# Mutating a nanobody against an outer membrane efflux protein

The target was the outer membrane efflux protein from Paludibacterium denitrificans.

Target sequence: MTRAKAGSVVAEAEAVKEQREDARTLVQLDVQRAVSLEVDAAERLQVAQTALASANEYLTIQRDRYRNGLANQTEVLAAETRRADSQRNLYTARYDHALAVVRLKRATGEL

Starting nanobody, numbered sequentially along the chain: QVQLVESGGGLVQAGGSLRLSCAASRSILSLFLMGWYRQAPGKQRELVADILSNGFTNYADSVKGRFTIARDNAKNTAYLQMNSLKPEDTAVYYCNAIPKSNLKYQLWGQGTQVTVSS

Modelled complex:
Amino acid sequence: MTRAKAGSVVAEAEAVKEQREDARTLVQLDVQRAVSLEVDAAERLQVAQTALASANEYLTIQRDRYRNGLANQTEVLAAETRRADSQRNLYTARYDHALAVVRLKRATGEL
Amino acid sequence: QVQLVESGGGLVQAGGSLRLSCAASRSILSLFLMGWYRQAPGKQRELVADILSNGFTNYADSVKGRFTIARDNAKNTAYLQMNSLKPEDTAVYYCNAIPKSNLKYQLWGQGTQVTVSS
């Protein structure tokens, strides 16, 4: 009876230790995933900023061409649409990055 | 003194492909924008595709998904891959470029004929 109870207590202690190690591993995986997602969102934000800058430069060229009779109204409207799409994409990328930063802070225990 | 020289035009059947090239003839100019316009008989010249030095591309709606523009900045050369060609793509294709040193100045090629038969 006493040896069987001592063996049961040791087996329960080992199970608790294994549960704590599993939980620590899962937290580490959560942080690693949150870091990867934040890096990806930051890269997409950089790409979106560059795309908007390019769309603005292109629109300036097309408006100058239109003023000089070298482009028609359809070409200017297409450039304006491309700039508007780039601007929407930038706002989305900013929101996604801000969200990824908050989720990373929660995963690491920082608030 | 800088001239743009187009090549790769010709006659092709509908559904076929052509690849246009445009190179600056004797220039060390840095080109900001390169691209193609086309003009069919009785129509105004229209933009087909262009590309900034950083790779930003623009296409006319009528060619999206069928045409691809690319450039080699070291060679001051642009390429237009034209796939799934249609008779309405028949036109003279003109290369256009804008130097970085003067964004209001435009360089034009002599044109190359593309004819797409039914």

Every structure described here, and every gain, loss or lack of change, was computed rather than measured.

## Design 1: L52K

L52K was predicted to be very harmful. The binder's L52, in CDR2, had rested against target S54, and with lysine there the nanobody could not be placed reliably. A charge was probably hard to accommodate where a hydrophobic side chain met the helix. The starting design remained the current lead.

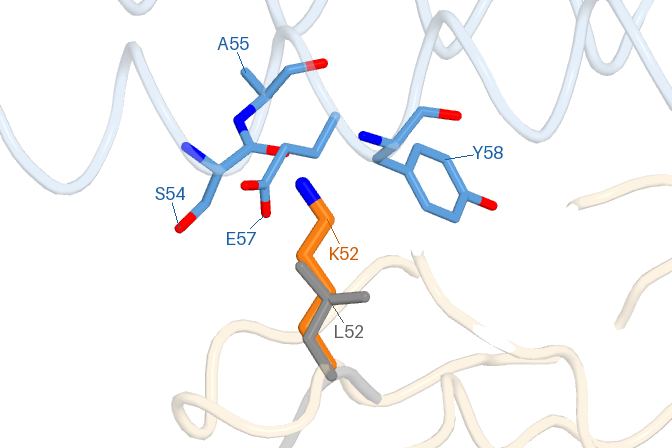
L52K overlaid on the earlier pose, with the old side chain in gray, the new one in orange and target S54, A55, E57 and Y58 in blue. Dashes in these pictures mark polar contacts in a single prediction; the text follows the consensus of the predictions, so the two can differ.

## Design 2: F56L

F56L gave a large predicted loss. This CDR2 phenylalanine had lain across target S54, A55, Y58 and R82, whereas the variant had no dependable binding orientation. Leucine is also hydrophobic, which suggested that the ring's size or flat shape mattered.

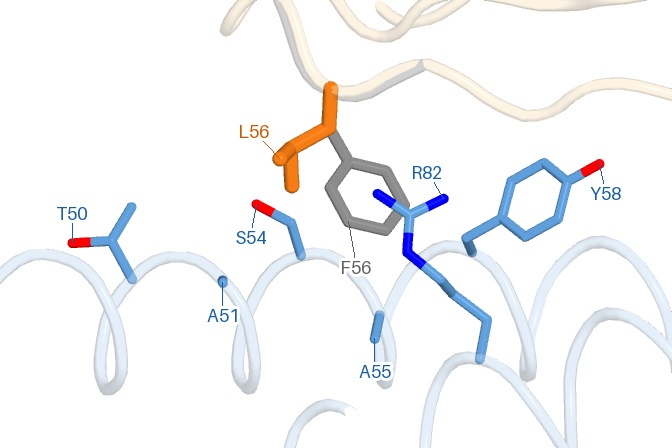
F56L superimposed on the earlier pose, near target S54, A55, Y58 and R82.

## Design 3: I98L

With I98L, the modelled interface improved. Isoleucine at this CDR3 position had only grazed target I61 and R65, while leucine settled against R65. Moving the branch one carbon farther from the backbone may have suited the arginine's long aliphatic stem. This design became the current lead.

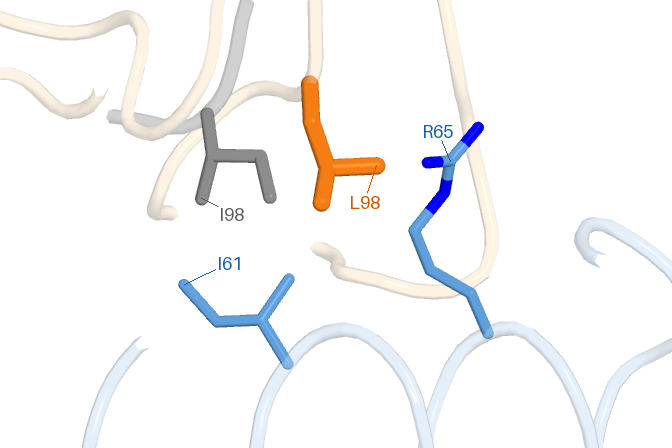
I98L beside target I61 and R65.

## Design 4: N54L+N96W

N54L+N96W was expected to hurt badly. In the current lead, N54 in CDR2 hydrogen-bonded to target S54, and N96 in CDR3 just brushed target R65. The variant yielded no trustworthy complex. Leucine's side chain cannot hydrogen-bond and tryptophan adds considerable bulk, so either mutation could have been responsible.

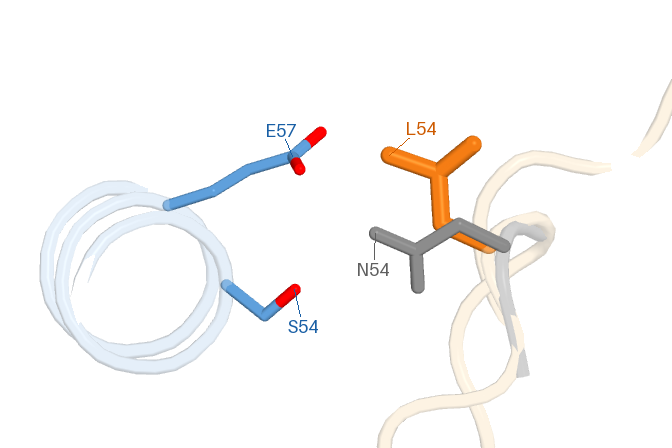
N54L laid onto the earlier pose, with target S54 and E57.

## Design 5: L29S+F32K

L29S+F32K, both in CDR1, brought a predicted gain. The binder's F32 had leaned on target E57 and I61, and lysine kept both contacts while adding a salt bridge to E57. Position 29 had no consistent target contact before or after. The charge pairing was the likelier explanation, though neither mutation was tested alone. Both were carried forward.

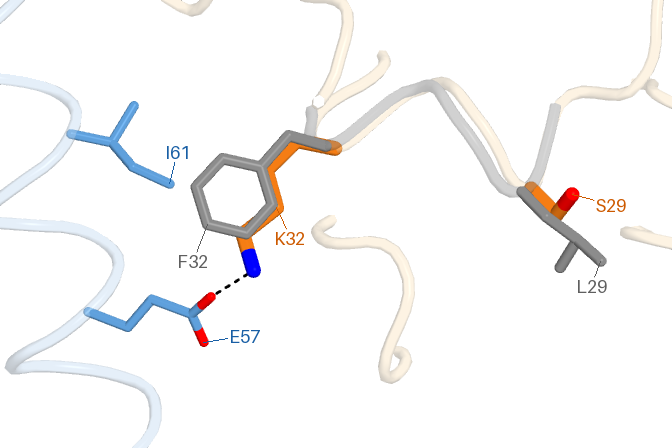
L29S+F32K, shown with target E57 and I61.

## Design 6: F56R+K104E

F56R+K104E was predicted to be strongly deleterious. The binder's F56 had covered the target patch around Y58 and R82, and K104 in CDR3 had touched target N68. No reliable arrangement emerged for the variant. Placing arginine near target R82 may have caused repulsion, but the charge reversal at 104 could also have contributed.

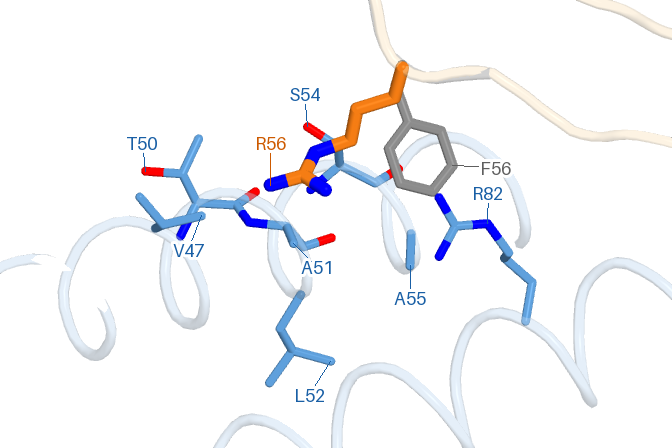
F56R overlaid on the earlier pose, with target residues including A51, S54, A55 and R82.

## Design 7: F56M

The modelled interface deteriorated sharply with F56M. Methionine reached the same target residues as phenylalanine (S54, A55, Y58 and R82), so the contacts alone did not explain the drop. Taken with F56L, the result suggested that an aliphatic chain was a poor substitute for a rigid aromatic face.

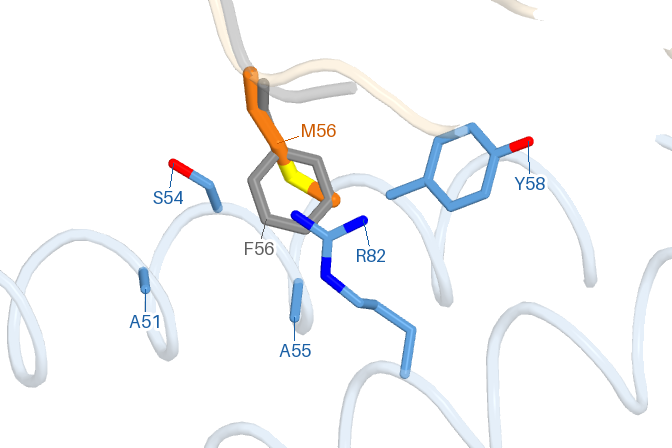
F56M among target A51, S54, A55, Y58 and R82.

## Design 8: K104Y

K104Y was predicted to be neutral. Tyrosine lay against target N68 just as lysine had, while elsewhere the binder's K32 lost its packing against target E57. Position 104 apparently did not need a positive charge. The mutation was not kept.

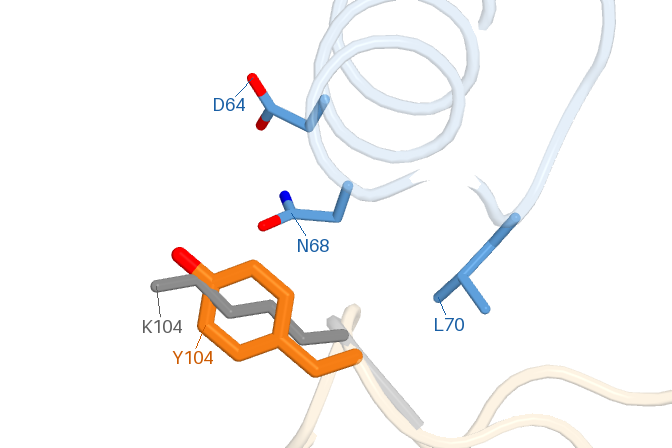
K104Y near target D64, N68 and L70.

## Design 9: L33I+D50S

L33I+D50S produced a predicted loss. In CDR1, isoleucine retained L33's contact with target Y58 and added target I61. In CDR2, serine preserved D50's hydrogen bond to Y58 but not its packing. Elsewhere, binder Y37 engaged target E75 and binder F56 reached target A51, while binder Q106 stopped packing against target L70. The lost packing may have outweighed these additions, but the two mutations could not be judged separately.

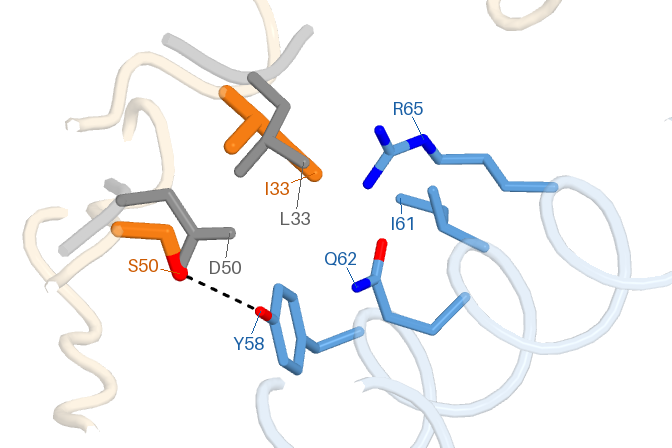
L33I+D50S with target Y58, I61, Q62 and R65.

## Design 10: L98F

L98F was expected to hurt. Phenylalanine maintained leucine's contact with target R65 and extended to target L70. However, binder Q106 lost its hydrogen bond to R65, and binder K104 no longer rested on target N68. The larger ring may have displaced its CDR3 neighbours.

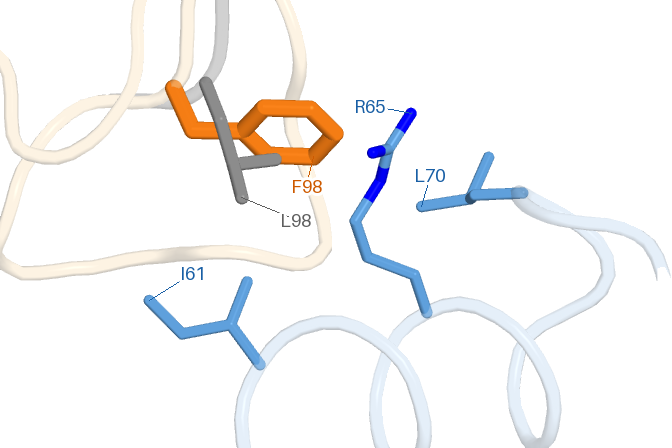
L98F beside target I61, R65 and L70.

## Design 11: L103A

L103A was predicted to be beneficial. This CDR3 leucine had only skimmed target D64, R65 and L70, whereas alanine made a backbone hydrogen bond to target N68. The binder's framework Y37 also gained packing and a hydrogen bond with target E75, although binder K32 and K104 lost their packing against target E57 and N68, respectively. Trimming the side chain perhaps let the loop sit more favorably. This became the current lead.

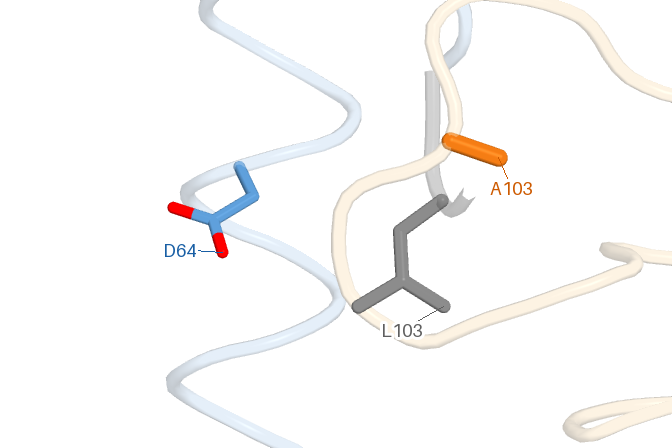
L103A, shown with target D64.

## Design 12: L33D+D50N

A large predicted loss followed L33D+D50N. Both original binder residues had pressed against target Y58, with D50 also hydrogen-bonding to it, and the variant's position on the target was uncertain. Burying a new charge at 33 was a plausible cause, though altered hydrogen bonding at 50 could not be excluded.

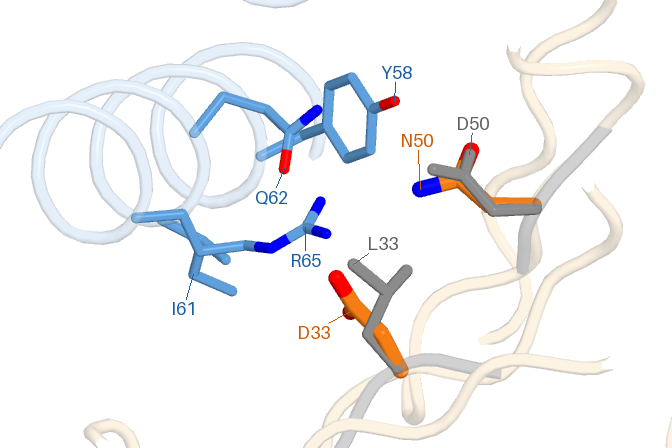
L33D+D50N superimposed on the earlier pose, near target Y58, I61, Q62 and R65.

## Design 13: L98W

With L98W, the modelled interface deteriorated. Tryptophan touched target I61 and L70 as well as R65, leucine's partner. As with phenylalanine, wider contact brought no benefit, suggesting that this site fitted a medium aliphatic side chain better than a bulky ring.

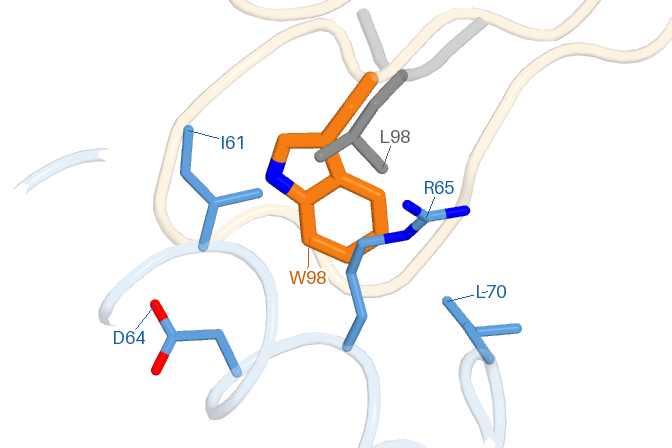
L98W among target I61, D64, R65 and L70.

## Design 14: L52M

L52M was predicted to be harmless, with no clear benefit. In the current lead, L52 sat against target Y58. Methionine also reached target E57 and I61, and binder N102 picked up a contact with target D64. Unlike lysine, an uncharged chain seemed acceptable here, but leucine was retained.

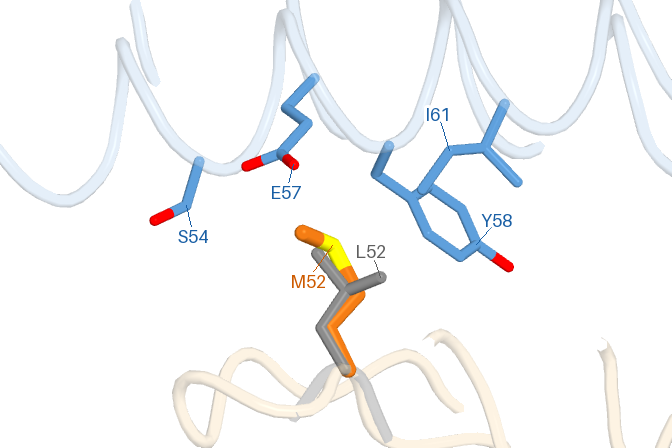
L52M with target S54, E57, Y58 and I61.

## Design 15: L33Y

L33Y was predicted to be highly deleterious. Tyrosine kept leucine's contact with target Y58 and added packing and a hydrogen bond to target R65, which also bonded to binder N96. Meanwhile, binder K32 lost its salt bridge to target E57. Making room for the ring may have pulled that neighbouring charge pair apart.

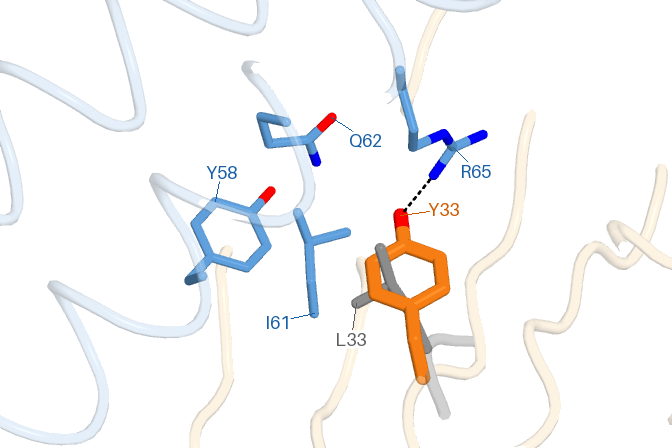
L33Y beside target Y58, I61, Q62 and R65.

## Design 16: F56R+L98Q

F56R+L98Q was expected to hurt severely. It replaced the binder's ring over target S54, A55, Y58 and R82, along with the leucine against target R65, and left no credible model of the complex. Earlier results made the loss of F56 a likely cause, but glutamine's own effect remained unknown.

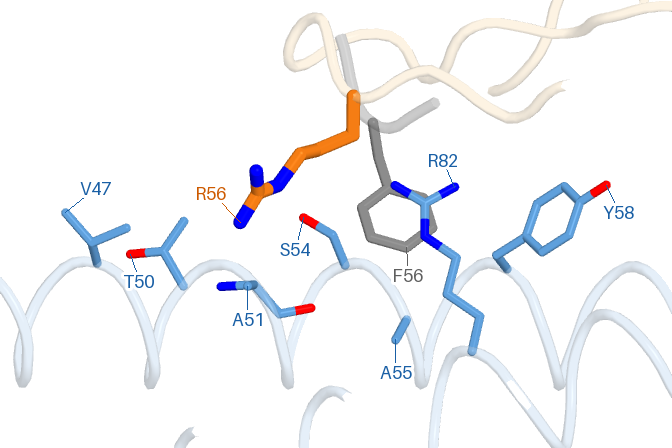
F56R laid onto the earlier pose, near target S54, A55, Y58 and R82.

## What the predictions favor

The best overall was design 11, carrying L29S+F32K+I98L+L103A. It showed a large predicted gain over the start, with moderate confidence in its modelled interface.

Final sequence: QVQLVESGGGLVQAGGSLRLSCAASRSISSLKLMGWYRQAPGKQRELVADILSNGFTNYADSVKGRFTIARDNAKNTAYLQMNSLKPEDTAVYYCNALPKSNAKYQLWGQGTQVTVSS

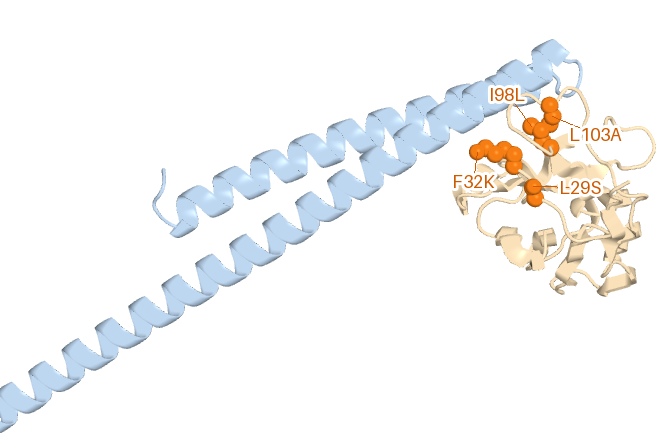
The final complex, with the target in pale blue, the binder in pale orange and side chains that differ from the start as orange spheres.

The predictions favor a binder that surrounds target Y58. Phenylalanine at binder position 56 was the clearest preference, since every design replacing it fared far worse. Binder L33, D50, L52 and N58 completed that cluster, with D50 and N58 supplying hydrogen bonds and position 52 accepting leucine or methionine. Nearby, binder N54 hydrogen-bonded to target S54, and the backbone of binder T57 to target R82.

Around this core, the models favor lysine at binder position 32 opposite target E57 (tested only alongside L29S), leucine at 98 against target R65, and a small alanine at 103 whose backbone can reach target N68. Binder Y37 and Q106 both hydrogen-bonded to R65 and engaged target E75 and L70, respectively.

The predictions argue against lysine at binder position 52 and bulky aromatics at 33 or 98. The paired changes at 33 and 50, and at 54 and 96, were also unfavorable. Larger side chains often touched more of the target without improving the design, so a new contact is best weighed against the existing ones it might disturb.